Client: My target is a DUF5615 domain-containing protein from Runella, possibly just one domain of it.

Its sequence is: MKFLIDAQLPPALKFVFSSRGYEACHTLDLPFKNDTPDQEIVALAEREGYIVITKDKDFYNSFVLKHQPEKLILVRVGNIRIKDLKAIFENNFDKLLHLLNHKDLVIVGIDKIEIHI

My starting nanobody is: QVQLQESGGGLVQAGGSLRLSCAASGNTEDILRMGWYRQAPGKERELVASITSIGSTNYADSVKGRFTISRDNAKNTVYLQMNSLKPEDTAVYYCAALALEGSTIYFRDGDDYHYWGQGTQVTVSS

Here is the predicted structure of the unmutated complex.
């Protein structure tokens, strides 16, 4: 599993994944950084097998309508501290990875994880 | 629905070894974590060891270095290798599973085990 974190999320989030031995990058790691269009993020994810992590509902809408990107983590937590966001992923990491082995859409909230069937 | 069947309990002398098995059946794709709990007479049930579907393990301090939890995904079976057994390890050992129920996992409620085996007696004599 490989992860691509969208510009609206902190770069520090990639270290939750890399510390567990998973490849993770942020849009700041890309040649066009935060200027990378959503269309190019989707294309990169499809080509390289990245799971896209985003707060952006436009990616969710594209997933629902076109199944693009192929796998998506939608972060629906509002404005919280970076450490609290990292803790959500750290404390629920194995549950998240289990769901991603079987599901293409996972929604991460403040107090829950939801799957899209 | 998940069903759990333990095996491998018995009588053993102190310093000996046993291997417990827990076979899961039913909706095994929904299992997020399996664990071993034990309950001695007059004591509360306590966690011994757990393993997630990703392979992360956790152990009670009293068994670290002596017990090893492992899983065989092809057989949907979890094992507890118990070495250097002590009389204080005498208990009924229960297999437990946490499984996804529906489409939502609440963080507050998501660590409660919903499925339990019938238990297997382990007796360690001096």
């Amino acid at each position: 599993m490989k992860f691509l974190i969208d510009a609206q999320l902190p770069p520090a989030l990639k270290f939750v994944f890399s510390s567990r031995g998973y490849e993770a990058c942020h849009t700041l790691d890309l040649p066009f950084k935060n200027d990378t269009p959503d269309q190019e993020i989707v294309a990169l994810a499809e080509r390289e097998g990245y799971i896209v992590i985003t707060k952006d509902k436009d990616f969710y809408n594209s997933f629902v309508l076109k199944h693009q990107p192929e796998k998506l983590i939608l972060v629906r937590v509002g404005n919280i501290r970076i450490k609290d966001l990292k803790a959500i992923f750290e404390n629920n990491f194995d549950k998240l990875l289990h769901l991603l082995n079987h599901k293409d859409l996972v929604i991460v909230g403040i107090d829950k994880i939801e799957i899209h069937i | 629905q998940v069903q759990l069947q333990e095996s491998g309990g018995g009588l053993v002398q102190a310093g000996g070894s046993l291997r417990l098995s827990c076979a899961a059946s039913g909706n095994t794709e929904d299992i997020l974590r399996m664990g071993w709990y034990r309950q001695a007479p007059g004591k509360e049930r306590e966690l011994v060891a757990s393993i997630t579907s990703i392979g992360s393990t956790n152990y009670a301090d009293s068994v670290k270095g002596r017990f090893t939890i492992s899983r065989d995904n092809a057989k949907n079976t979890v094992y507890l290798q118990m070495n250097s057994l002590k009389p204080e390890d005498t208990a009924v050992y229960y297999c437990a599973a946490l499984a996804l129920e529906g489409s939502t996992i609440y963080f507050r409620d998501g660590d409660d085990y919903h499925y339990w085996g019938q238990g297997t007696q382990v007796t360690v004599s001096s």

Where does it sit?

Consultant: All structures and outcomes here reflect a prediction of the interface, not a laboratory measurement. Numbering is sequential along each chain, without an antibody scheme. The site has two parts. The binder's CDR1 and CDR2 loops meet a target helix around D94 and H98, while CDR3 pairs its backbone with a target strand and adjoining loop, at D111, I113 and I115.

Client: What does the mutation G110N in CDR3 do?

Consultant: It is predicted to strengthen binding, and this design becomes the running best. Glycine only grazes target K95, whereas asparagine hydrogen bonds to target N92 and K95. Binder L32 also gains contact with that lysine. An amide reaching these polar side chains plausibly explains the gain.

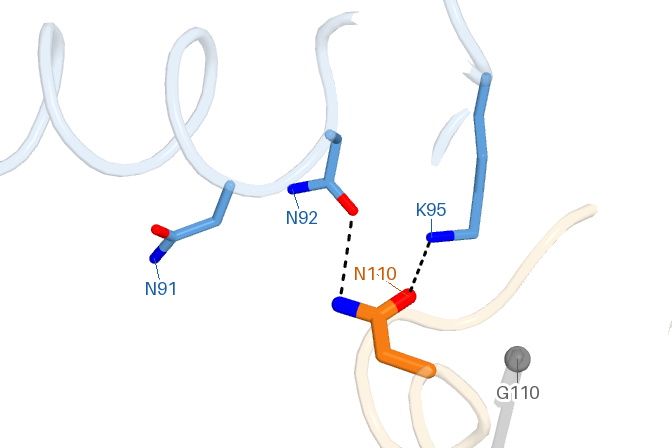
G110N beside target N91, N92 and K95, with the old side chain gray, the new one orange and target residues blue. Dashes in these pictures mark polar contacts in a single prediction; only those that persist from model to model count as bonds in the text.

Client: And S103G+F107S+N110W, all in CDR3?

Consultant: Predicted binding is far weaker, with no reliable pose. In the running best, binder F107 rests against target I88, N92 and I110 through I113, and binder S103 pairs with target I115. Removing the ring, loosening the backbone and replacing the amide with bulky tryptophan could each contribute.

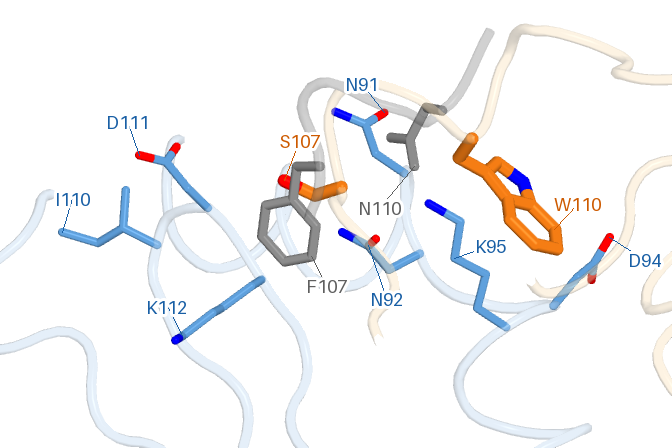
F107S+N110W near target N92, K95, I110 and K112.

Client: What about I31V in CDR1?

Consultant: Computed binding is essentially unchanged, so the running best keeps I31. Either residue only brushes target H98, which probably leaves little to lose by shortening it.

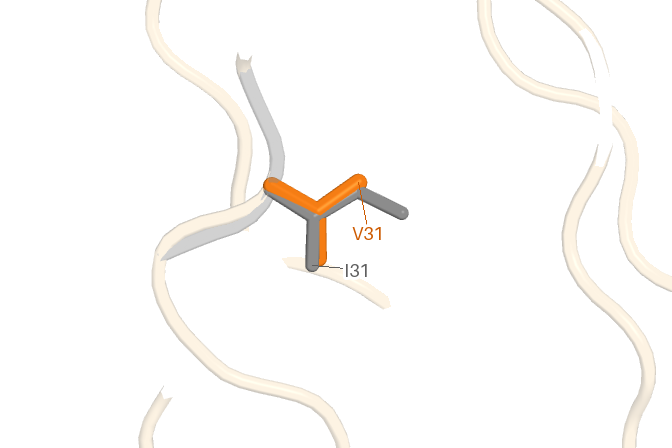
I31V, with no target residue close enough to be drawn.

Client: How does S53A+S56N+F107Y fare, across CDR2 and CDR3?

Consultant: Predicted affinity is much lower. Binder A53 still touches target H98 but lacks serine's hydrogen bond, while binder N56 keeps a bond to target D94. The tyrosine adds bonds to the backbone of target G109 and K112. However, the pose shifts, separating binder L32 from target H98 and binder I105 from target K95. No single mutation can be blamed.

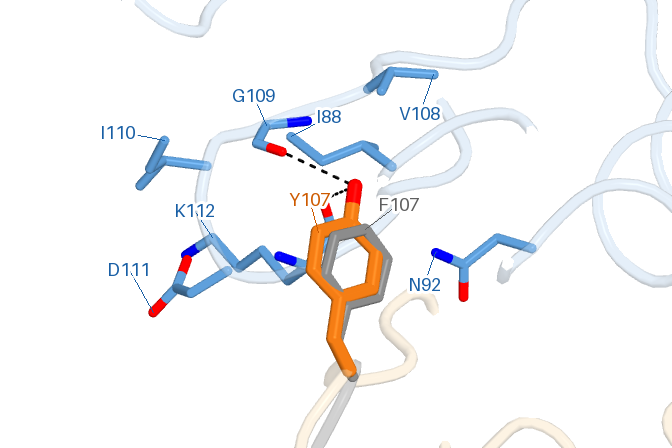
F107Y among target I88, N92, G109 and K112.

Client: What about E29F+T52I+F107Y, one in each loop?

Consultant: This step is predicted to be very harmful, and gives no dependable pose. Beforehand, the backbone of binder E29 bonds to target H98, and binder T52 bonds to target D94. Isoleucine has no hydroxyl to offer that carboxylate, which is one possible cause.

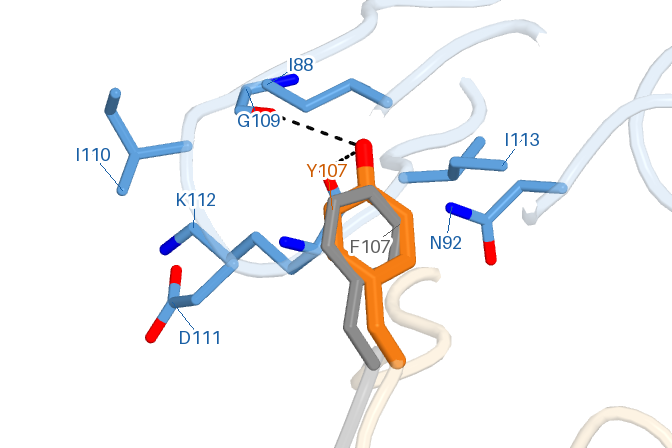
F107Y with target I88, N92 and G109 through I113.

Client: And T52Y+S56H+Y106S?

Consultant: Computed binding goes down sharply, and the new contacts are uncertain. In the running best, T52 and S56 both hydrogen bond to target D94, so larger rings may crowd that spot. Serine also removes the CDR3 ring that lies against target K112.

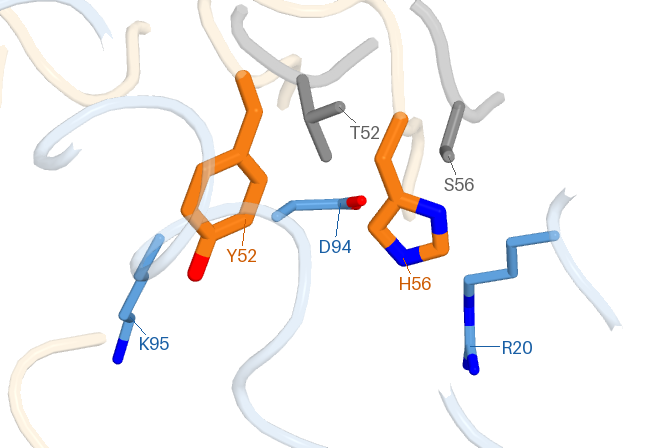
T52Y+S56H near target R20, D94 and K95.

Client: What happens with S103L+Y106R+N110T in CDR3?

Consultant: It is predicted to weaken binding greatly. Without a trustworthy pose, I can only infer why. Arginine brings positive charge to where tyrosine meets target K112, and threonine may not reproduce asparagine's bonds to target N92 and K95. Leucine's effect beside target I115 cannot be separated out.

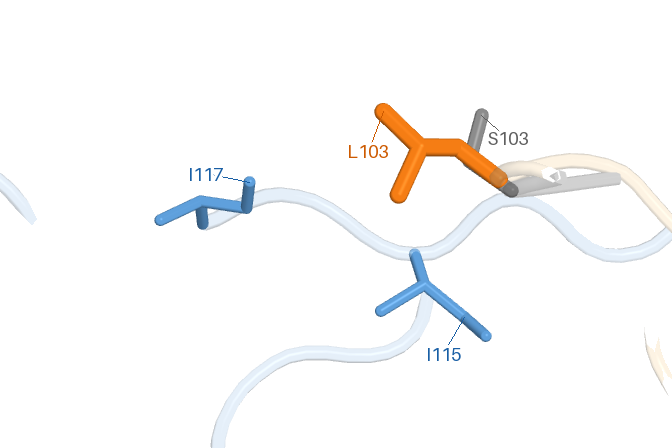
S103L beside target I115 and I117.

Client: How about E29S+L32F+F107Y, in CDR1 and CDR3?

Consultant: Predicted binding is far stronger, and all three mutations join G110N in the running best. The backbone bond from binder position 29 moves from target H98 to H102. Binder F32 covers target D94 as well as the K95 and H98 that leucine reaches. Binder Y107 keeps the ring's contacts and adds hydrogen bonds to the backbone of target G109 and K112.

Elsewhere, binder L100 settles against target K95, H98 and L99, while binder I54, T104 and I105 lose contact with target H98, E114 and K95, respectively. Better packing along the helix may drive the gain. F107Y also appears in two much poorer designs, so it is no guarantee by itself.

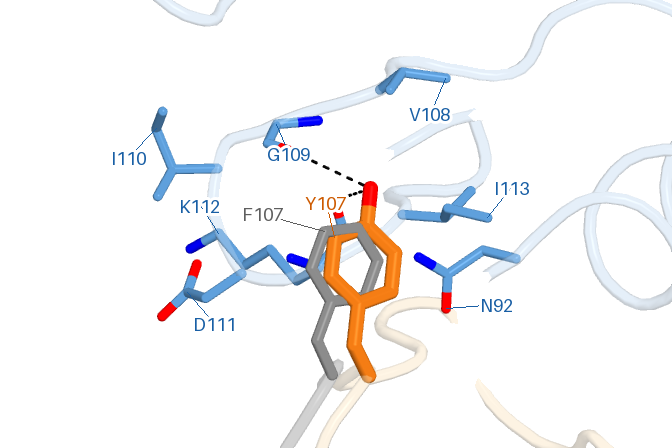
F107Y beside target N92 and V108 through I113.

Client: From there, what does S29K+S103L+Y107F do?

Consultant: Predicted affinity stays about level, and the running best stands. Binder K29 keeps the bond to target H102, and binder L103 the bond to target I115. Both use the binder's backbone, which probably explains the tolerance. Phenylalanine gives up tyrosine's extra bonds, suggesting that the hydroxyl is dispensable here.

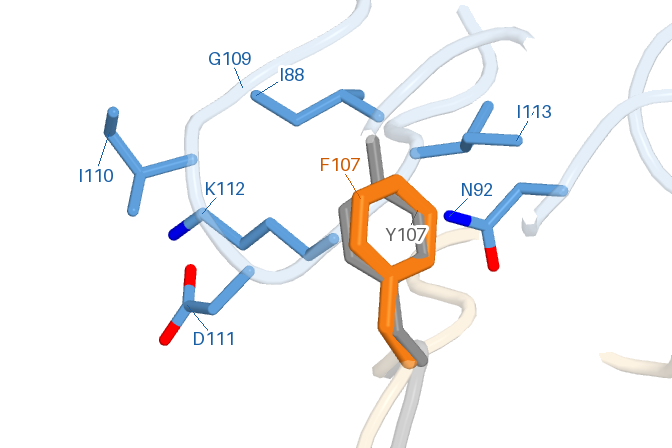
Y107F among target I88, N92, G109 and K112.

Client: And N110D alone?

Consultant: It is predicted to be harmless but no real help, so it is not kept. In the present running best, N110 no longer holds a steady target contact. Aspartate forms a salt bridge with target K95, but the cost of stripping water from both charges may cancel the benefit.

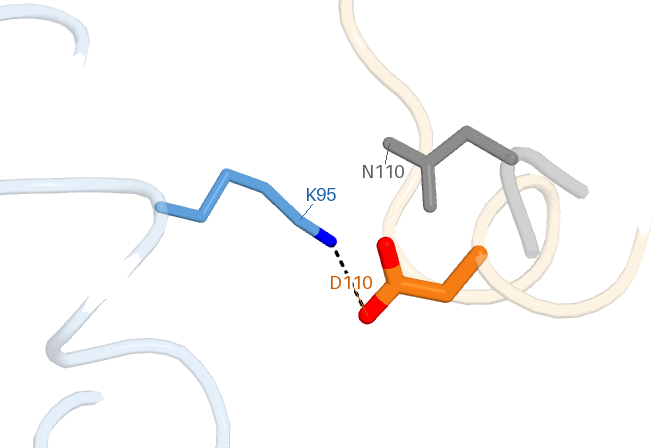
N110D beside target K95.

Client: What about G102I in CDR3?

Consultant: Computed binding goes down. Both residues make only marginal contact with target I115, but binder L100 loses its contact with target L99. Glycine may permit a loop shape that a branched side chain disfavors.

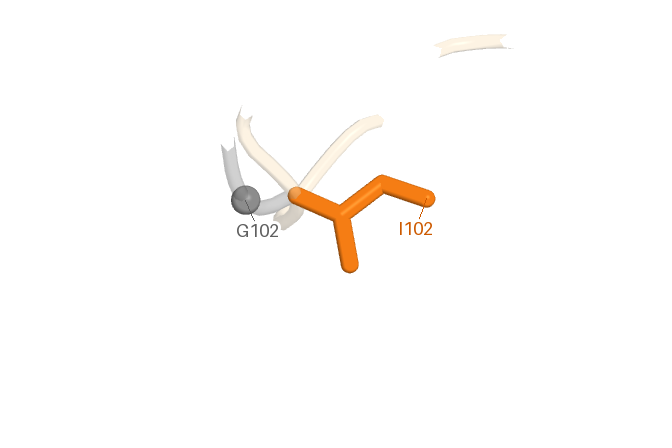
G102I, with no target residue near enough to show.

Client: And S56A in CDR2?

Consultant: That mutation is predicted to weaken binding. Serine hydrogen bonds to target R20 and D94, whereas alanine hardly reaches the aspartate. Binder T52 also loses its hold on target D94, although binder I54 regains target H98. As the only change is a missing hydroxyl, that group appears to support a small polar network.

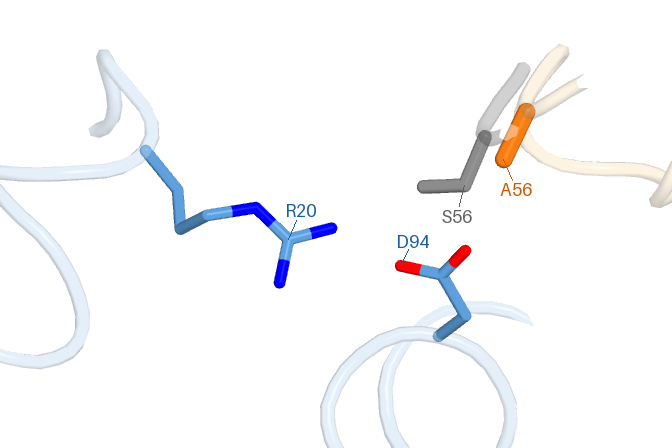
S56A beside target R20 and D94.

Client: How does I54V+Y107F+N110S compare?

Consultant: Predicted binding is much the same, so nothing carries forward. Binder V54 touches target D94 and L97 just as isoleucine does. Binder F107 retains most ring contacts without the hydroxyl's bonds, and binder S110 gains a hydrogen bond to target K95. These changes may each be minor, or may offset one another.

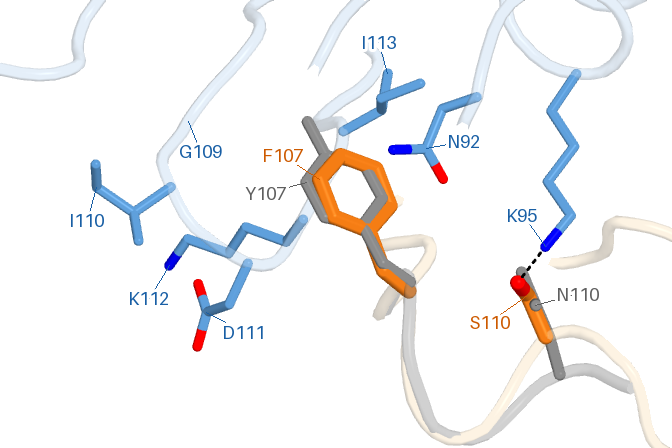
Y107F+N110S near target N92, K95, G109 and K112.

Client: What about D30N+F32L+S103N, in CDR1 and CDR3?

Consultant: Predicted affinity is far lower. Binder position 30 loses its backbone bond to target H98, and binder L32 falls short of target D94. Binder L100 comes away from the helix, and binder R33 ends up near target K95, another positive charge. New contacts from binder S29 and I54 to target H98 evidently do not compensate. Since binder N103 still pairs with target I115, the CDR1 mutations are the likelier cause.

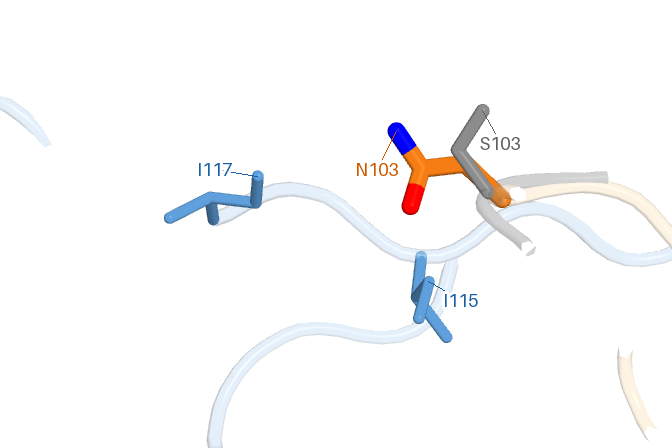
S103N beside target I115 and I117.

Client: And F32L+I54H+Y106D, across the three loops?

Consultant: Computed binding drops steeply, leaving no credible pose. The step shrinks the side chain over target D94, K95 and H98, puts a polar ring where isoleucine meets target L97, and removes the ring against target K112. Any of these could matter.

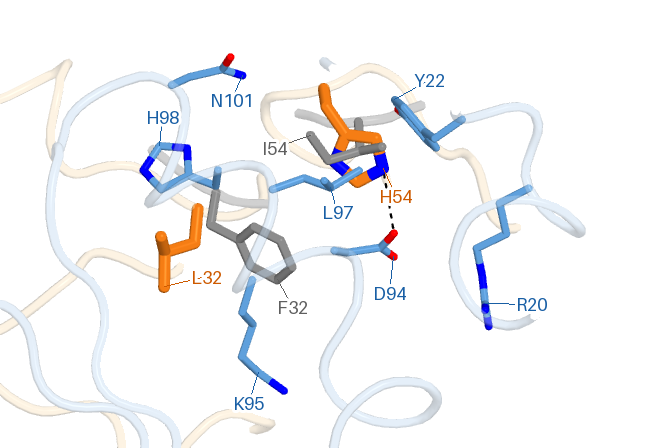
F32L+I54H near target D94, K95, L97 and H98.

Client: What does I31S+F32E+N110E do, in CDR1 and CDR3?

Consultant: It is predicted to be very harmful, and the binder's placement is uncertain. Binder I31 and N110 have little target contact beforehand, so I suspect the exchange of binder F32's broad ring for a negative charge near target D94. This step does not isolate that effect.

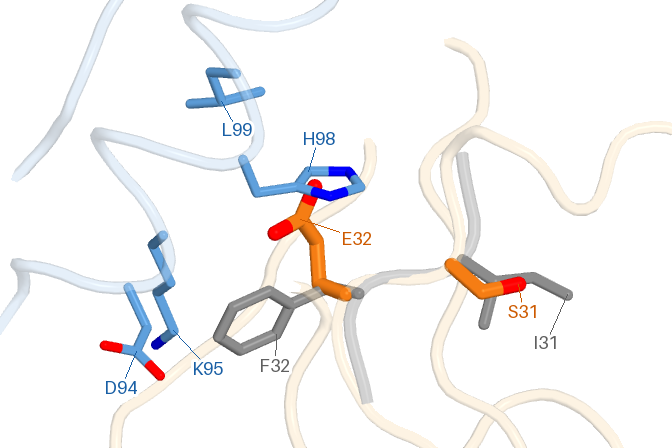
I31S+F32E laid onto the earlier design's pose, near target D94, K95, H98 and L99.

Client: Which design is best overall?

Consultant: The one carrying E29S+L32F+F107Y+G110N. Its predicted binding is far stronger than the starting design's, and its interface is modelled with confidence.

Its sequence is: QVQLQESGGGLVQAGGSLRLSCAASGNTSDIFRMGWYRQAPGKERELVASITSIGSTNYADSVKGRFTISRDNAKNTVYLQMNSLKPEDTAVYYCAALALEGSTIYYRDNDDYHYWGQGTQVTVSS

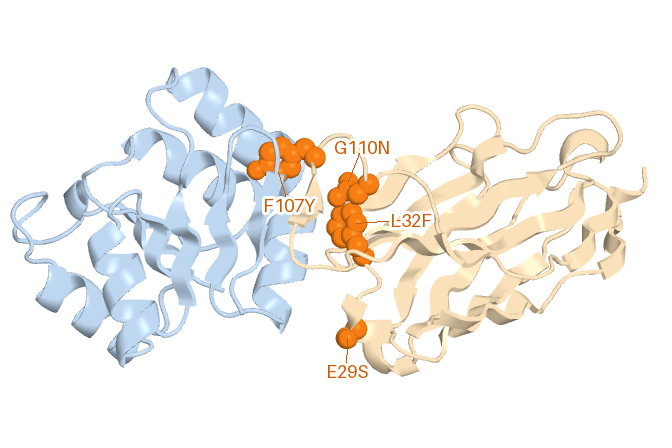
The whole final complex, with the target pale blue, the binder pale orange and side chains that differ from the start as orange spheres.

Client: So what does this target want from a binder?

Consultant: Along the strand, the predictions favor backbone pairing through binder positions 103, 105 and 107, with an aromatic ring at 107, either tyrosine or phenylalanine. On the helix, they favor broad hydrophobic cover from binder F32 and L100 around target K95 and H98, plus isoleucine or valine at binder position 54. They also favor small hydroxyl residues in CDR2: S56 most clearly, facing target R20 and D94, and probably binder T52 and S53. Binder positions 29, 103 and 110 accept several side chains.

The predictions argue against removing the hydroxyl of binder S56 or replacing binder G102 with a bulky residue such as isoleucine. Less certainly, because those mutations come in groups, they argue against crowding target D94 with large CDR2 side chains, or giving up the rings at binder positions 32, 106 and 107.